A binder to this site must cover an exposed helix rich in leucine and isoleucine, whose side chains offer shape but no hydrogen bonds, while also satisfying the serines and threonines among them. The target is a carboxypeptidase regulatory-like domain-containing protein from Bacteroidota. All structures here are computer models, and the effects on binding are predicted from them rather than measured.

Target sequence: MQKTSLLLSLILLTIIGSTNLSAQYKQEEYQKHPLQRIFPQQPFDSVAARNSLAKGPTTIKGVAFTKPTNNLGFKAPLAEKIYANHIIVELFPYTRYFEEWYELKRKKENVKKNRIVYMDSIAYAHRLYCETNSRGEFTFPEIKPGKYIIMGTLPWTSSGYQDQYTGSGYGSYGGRVDYYDRQYYSVSHSDFLIQVITVEPDTEIVKVKLK

Starting design, a 68-residue minibinder: DFPFDYEIYFGVKFIIREAARKLERGEIGLEDIPRMKLEIMAKYNMSHEELVEMAIHIVADLQRELNQ

A model of the two together, with the target as the first chain:
Amino acid sequence: MQKTSLLLSLILLTIIGSTNLSAQYKQEEYQKHPLQRIFPQQPFDSVAARNSLAKGPTTIKGVAFTKPTNNLGFKAPLAEKIYANHIIVELFPYTRYFEEWYELKRKKENVKKNRIVYMDSIAYAHRLYCETNSRGEFTFPEIKPGKYIIMGTLPWTSSGYQDQYTGSGYGSYGGRVDYYDRQYYSVSHSDFLIQVITVEPDTEIVKVKLK
Amino acid sequence: DFPFDYEIYFGVKFIIREAARKLERGEIGLEDIPRMKLEIMAKYNMSHEELVEMAIHIVADLQRELNQ
């Protein structure tokens, strides 16, 4: 039975008969969607933002991390955490402007279609920030009760390999040996970590997992 | 003479051999072959016509191996 030989013929016929989708896809990608810059339409209230960031009695303590994406682009439930070693974590007050920004980012942003949600520079200046340690831990002291957006960008690298055929040896008896070199590669990733938190009155410490 | 770059030819041959094995085991279907084709073309910077010419030789080679 030559079932494998039939399958090889079917693979060849499919290769011959298929459209060149990669070239079409690349051309569509290079015909890039025009950049759409989406800004919050709520006016930025600098007084409200400044007042929300004034000193309060609560300490926010957190840890930032991501889980690696598997080969199919999905986060694996059992994957080891990658802690955010020495990244900048930013804290924004949840005023109407920043609330709209957050909702736009969740609902309208589409990087593949070049739809990017932006924040006005004057609004961006009304934030607190800190750096995580080697374990991904961060602290925001003296925070007032209220809602806040905490965010950060975590770069990380995965590595893999692909066995690259390098040749064959042939024996006088018709036998064959295929030789392979293992080619290693690195893939850079950048995970955007973002969370809305609430600091309740009369709370001394709020613990956060930023993921 | 052998009209293909050896590295490319045997790299593509490995990919096609594995695709046949996966088809036989039911791990993929023929509907997955167009994606495989696109990945080969991108990896080795090949046109459709170049891949078809190479694949004809590769499949003949693999079928010959099965008859040994």

Initially, the binder's three helices engage the target from Thr4 to Ser22. Every mutation is in the binder, and each variant is made from, and compared with, the best design so far.

The first variant changes phenylalanine 10 to tyrosine and isoleucine 33 to valine. Phe10, in helix 1, has no stable contact; Ile33, in helix 2, rests on target Ile11 and Thr14. The pair is predicted to be a non-event for binding, and the starting design stays. Tyr10 reaches target Thr153 and Val33 keeps both partners, suggesting that a smaller branched side chain suffices there.

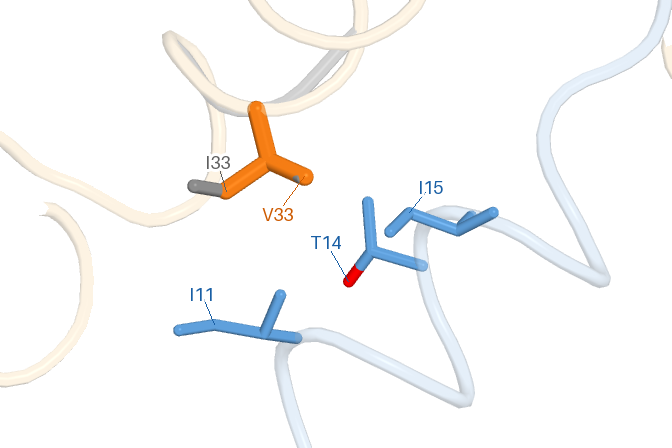
Isoleucine 33 (gray) to valine (orange), beside target Ile11, Thr14 and Ile15 (blue). In every panel, a dashed line is a polar contact in that particular model; the discussion ignores those that don't recur across predictions.

Next come lysine 37 to histidine and glutamate 65 to leucine. Lys37, in helix 2, hydrogen-bonds to target Ser18 and the Ile15 backbone; Glu65, in helix 3, has no regular partner. Relative to the starting design, predicted binding deteriorates. The variant cannot be placed reliably, so the idea that histidine lacks lysine's reach remains conjecture.

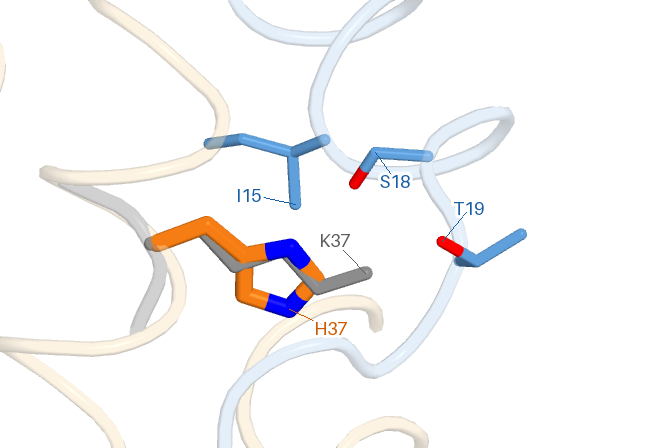
Lysine 37 to histidine, overlaid on the earlier pose near target Ile15, Ser18 and Thr19.

Phenylalanine 14 to glycine removes a helix 1 ring that grazes target Tyr180, while glutamate 65 to methionine replaces the unengaged acid. These leave a far stronger predicted binder, which becomes the best design so far. The binder shifts: Met65 lies against target Ile88 and Tyr129, binder Pro3 meets target Phe39, and binder Phe4 forms a backbone hydrogen bond with target Met119. Methionine plausibly suits that hydrophobic patch, and Gly14, itself without lasting contact, may permit the shift, but their contributions cannot be separated.

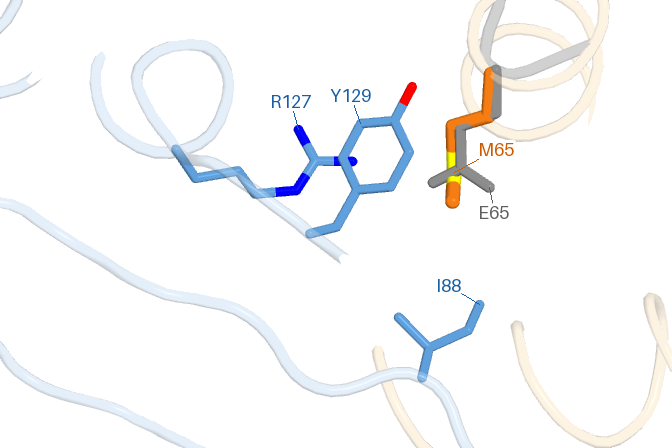
Glutamate 65 to methionine, overlaid on the new pose near target Ile88, Arg127 and Tyr129.

Phenylalanine 4 to leucine is paired with glutamate 49 to lysine. Phe4, in the N-terminal loop, nestles against target Met119, Ser121 and Tyr124; Glu49, in helix 3, brushes target Ser22. The prediction is a large loss for binding. Leu4 keeps the backbone bond but packs only against target Tyr124, and Lys49 has no steady partner. Leucine may cover this surface less well than a ring, though the charge reversal could also matter.

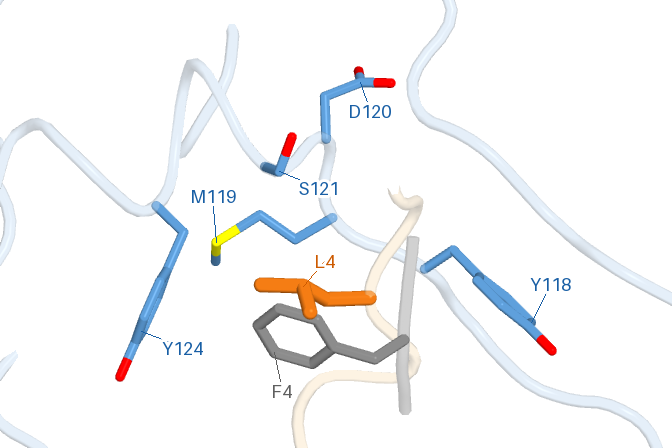
Phenylalanine 4 to leucine, with target Met119, Ser121 and Tyr124.

Another variant changes glutamate 7 to aspartate and methionine 46 to phenylalanine. Glu7, in helix 1, forms a salt bridge with target Lys105, touching the target's Phe192 and lying near its like-charged Glu109; binder loop residue Met46 is unengaged. Against the best design so far, computed binding deteriorates sharply. Asp7 retains the same interactions and Phe46 only skims target Tyr25, so the contacts do not explain the drop.

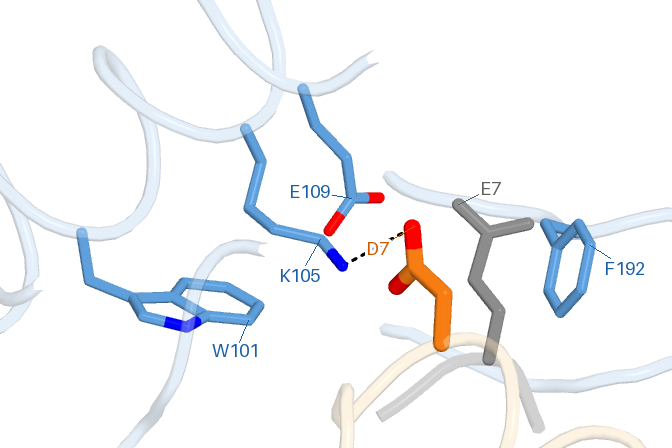
Glutamate 7 to aspartate, among target Trp101, Lys105, Glu109 and Phe192.

In helix 3, glutamine 63 to arginine accompanies methionine 65 to glutamate. Gln63 hydrogen-bonds to target Ser5 and Ser9 and touches Leu8; Met65 covers target Ile88 and Tyr129. These mutations leave a far weaker predicted binder. Arg63 still bonds to both serines, but Glu65 disengages, the binder moves, and its Phe4 loses the backbone bond. A likely cause is the cost of burying a carboxylate against a hydrophobic patch.

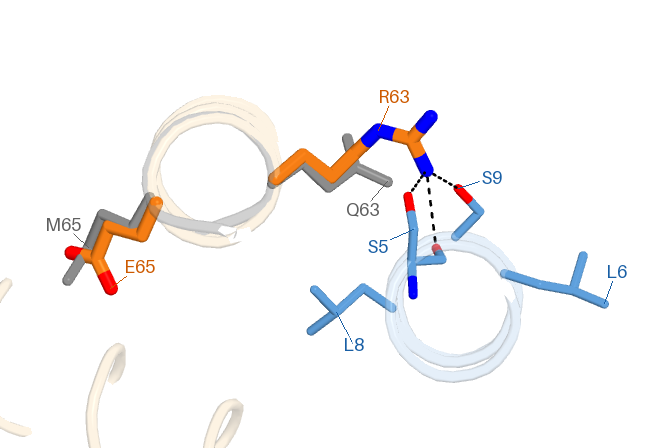
Glutamine 63 to arginine and methionine 65 to glutamate, overlaid on the new pose with target Ser5, Leu8 and Ser9.

Glutamine 63 to arginine, facing the same serines, is then combined with isoleucine 56 to alanine, where helix 3 meets target Leu12. Modelled binding is essentially unaffected, and neither mutation is adopted. Ala56 still touches target Leu12, and Arg63 bonds to both serine side chains. This tolerance points to Glu65 as the main liability in the preceding variant.

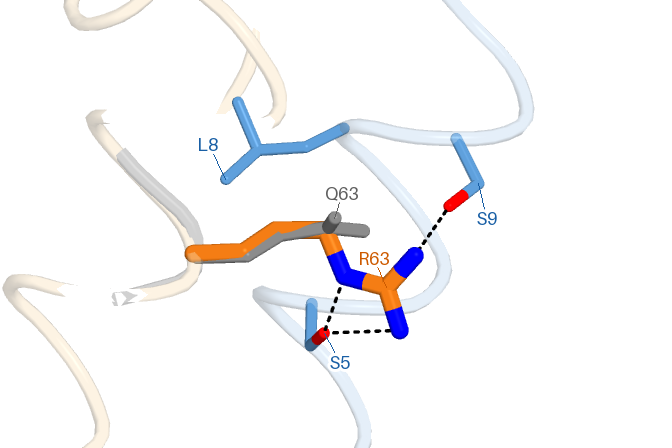
Glutamine 63 to arginine, facing target Ser5, Leu8 and Ser9.

Asparagine 45 to threonine alters a loop residue grazing target Glu29, and valine 59 to phenylalanine enlarges a helix 3 residue seated on target Leu8 and Leu12. Relative to the best design so far, predicted binding declines. Thr45 makes no stable contact and Phe59 adds target Ser9, but the binder's N-terminal loop loses hydrogen bonds to target Met119 and Ser121. The bulky ring may disturb how the binder sits.

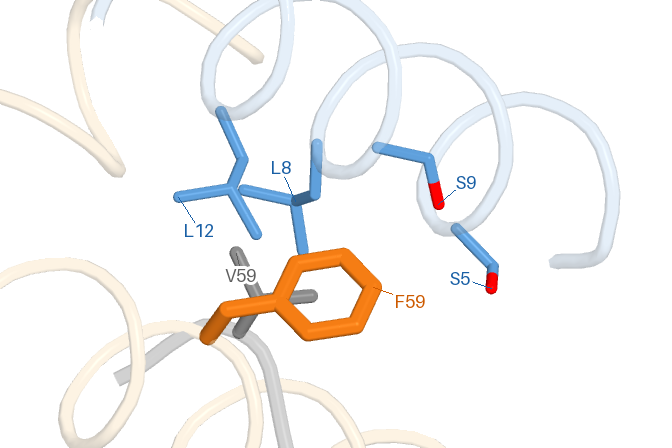
Valine 59 to phenylalanine, beside target Leu8, Ser9 and Leu12.

At the same positions, with the same original contacts, a variant changes asparagine 45 to glycine and valine 59 to isoleucine. It leaves a much weaker predicted binder, with no dependable placement on the target. A looser loop or crowding at position 59 is possible, but there are no reliable contacts to judge by.

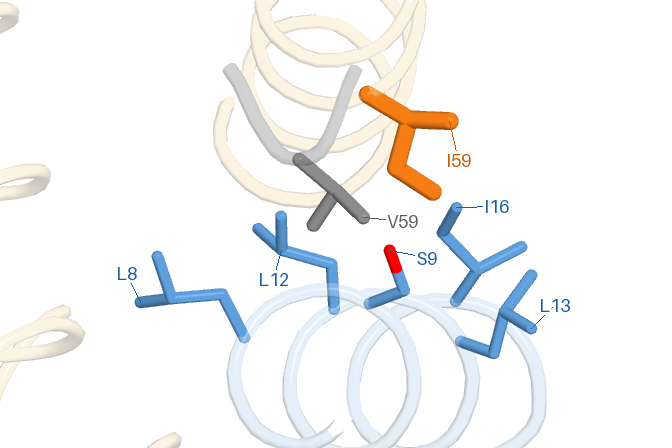
Valine 59 to isoleucine, with target Leu8, Ser9 and Leu12.

Arginine 21 to lysine, at an unengaged helix 1 position, joins asparagine 45 to phenylalanine, near target Glu29. The computed result is a large loss for binding. Phe45 meets target Tyr30 and Lys21 brushes target His86 and Glu131, but binder Phe4 lets go of target Met119 and Ser121. The new peripheral contacts apparently fail to compensate.

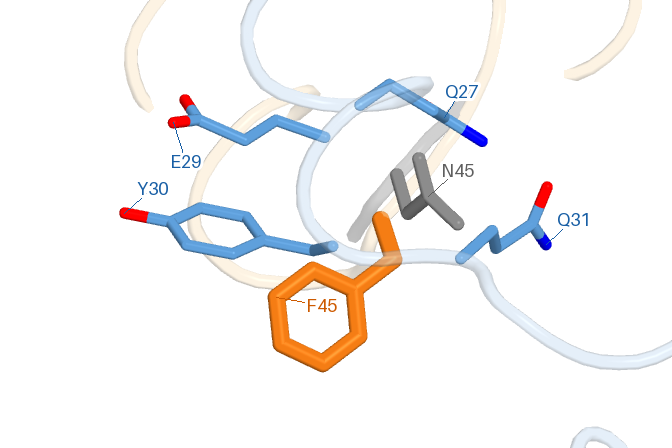
Asparagine 45 to phenylalanine, near target Glu29, Tyr30 and Gln31.

Methionine 36 to leucine, in helix 2, and histidine 48 to tyrosine, in helix 3, replace residues resting on target Ile15 and Ile16, respectively. Predicted binding deteriorates steeply. No trustworthy arrangement emerges; either new shape might fit poorly against the isoleucines, but neither can be singled out.

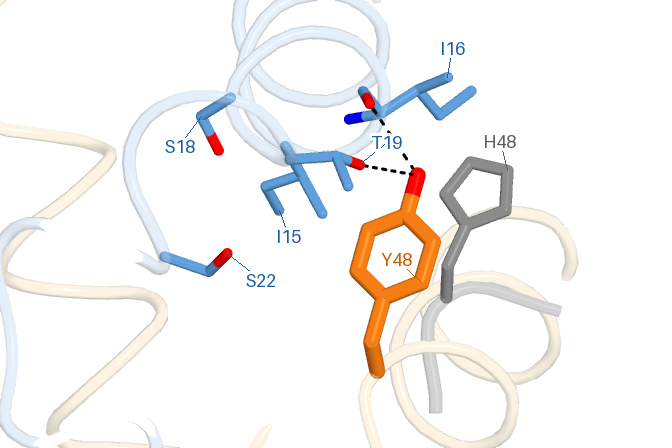
Histidine 48 to tyrosine, with target Ile15, Ile16 and Thr19.

Phenylalanine 4 to leucine recurs, now with methionine 46 to histidine. Phe4 lies on target Met119, Ser121 and Tyr124, whereas Met46 lacks a partner. The pair leaves a far weaker binder in the model. Leu4 again keeps its backbone bond but packs only against target Tyr124, and His46 is unengaged. The repeated pattern suggests that the ring matters.

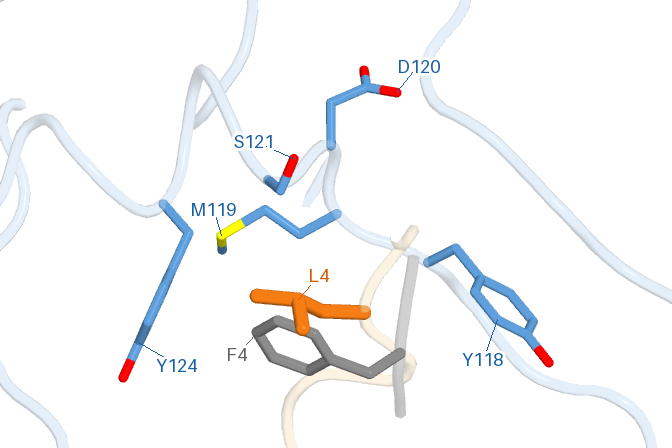
Phenylalanine 4 to leucine, alongside target Tyr118, Met119, Ser121 and Tyr124.

Proline 3 to tyrosine comes with tyrosine 9 to phenylalanine. Loop residue Pro3 touches target Phe39 and Tyr118; Tyr9, in helix 1, touches target Tyr124. Together they are a predicted gain for binding, giving a new best design so far. Tyr3 keeps both partners and adds target Asp120, Phe9 stays on target Tyr124, and binder Gln68 reaches target Tyr129. Broader aromatic packing at position 3 may help, as may shedding a hydroxyl at position 9.

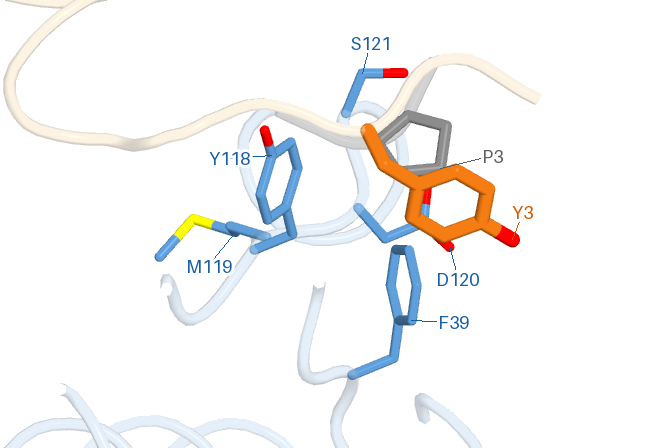
Proline 3 to tyrosine, beside target Phe39, Tyr118 and Asp120.

Asparagine 45 to lysine is combined with arginine 64 to valine. Asn45 now skims the target loop between Lys26 and Gln31, and Arg64, in helix 3, grazes target Tyr129. Predicted binding persists about unchanged, so the best design so far stands. Lys45 brushes target Tyr30 and Gln31, Val64 is unengaged, and binder Gln68 loses its packing on target Tyr129. Both mutated positions appear peripheral.

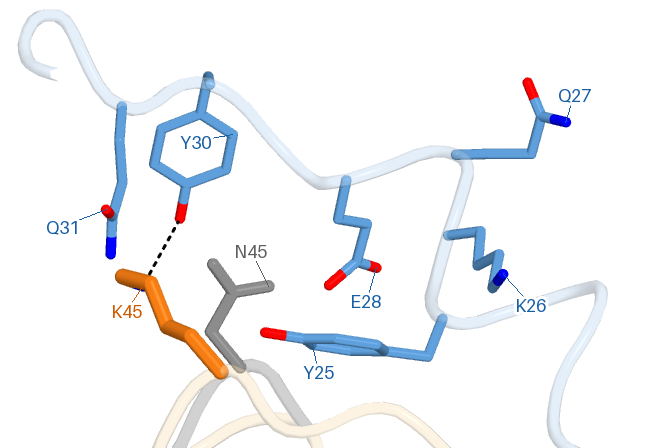
Asparagine 45 to lysine, near target Lys26, Tyr30 and Gln31.

Aspartate 5 to tryptophan changes a loop residue lying on target Ile116, and leucine 38 to proline changes a helix 2 residue lightly touching target Gln24. These leave a far weaker predicted binder, whose position on the target is uncertain. Proline may disrupt the helix, or tryptophan may crowd the loop.

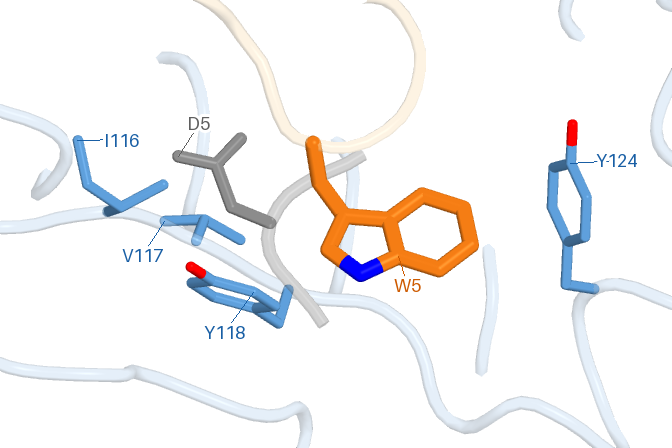
Aspartate 5 to tryptophan, with target Ile116, Val117 and Tyr118.

The best design overall carries proline 3 to tyrosine, tyrosine 9 to phenylalanine, phenylalanine 14 to glycine and glutamate 65 to methionine. Its interface is confidently modelled, and it is predicted to bind far better than the starting design.

Final sequence: DFYFDYEIFFGVKGIIREAARKLERGEIGLEDIPRMKLEIMAKYNMSHEELVEMAIHIVADLQRMLNQ

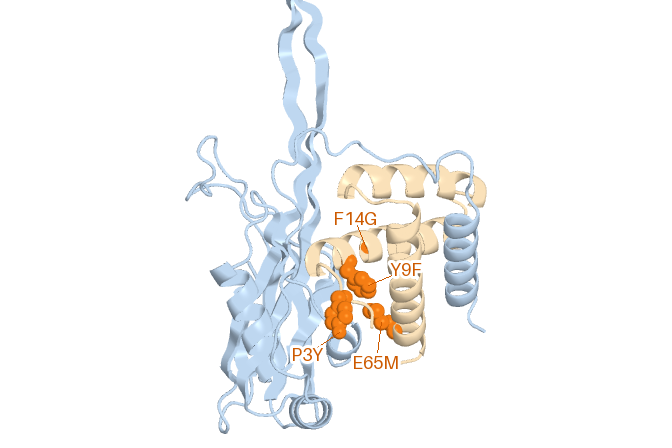
The final complex, with the target pale blue, the binder pale orange and side chains that differ from the start as orange spheres.

The predictions favor a binder that holds both the target's N-terminal helix and its folded body. Along that helix, they favor mostly aliphatic side chains at binder positions 20, 23, 33, 36, 51, 52, 56, 59 and 62, with hydrogen-bond donors at 37 and 63. Smaller residues appear tolerated at 33 and 56, and arginine at 63.

On the body, they favor aromatic rings at binder positions 3, 4, 6, 9 and 10, a backbone bond from binder Phe4 to target Met119, and methionine at 65 against target Ile88 and Tyr129. Binder Glu7, Lys13, Arg17 and Asp61 pair with target Lys105, Glu90, Glu131 and Arg127, respectively.

Because mutations come in pairs, the cautions are inferences. The best supported are against leucine at binder position 4 and glutamate at 65, followed by extra bulk at 59 and, more tentatively, proline at 38. Variants that gain contacts elsewhere while losing the backbone bond to target Met119 are consistently predicted to bind more weakly.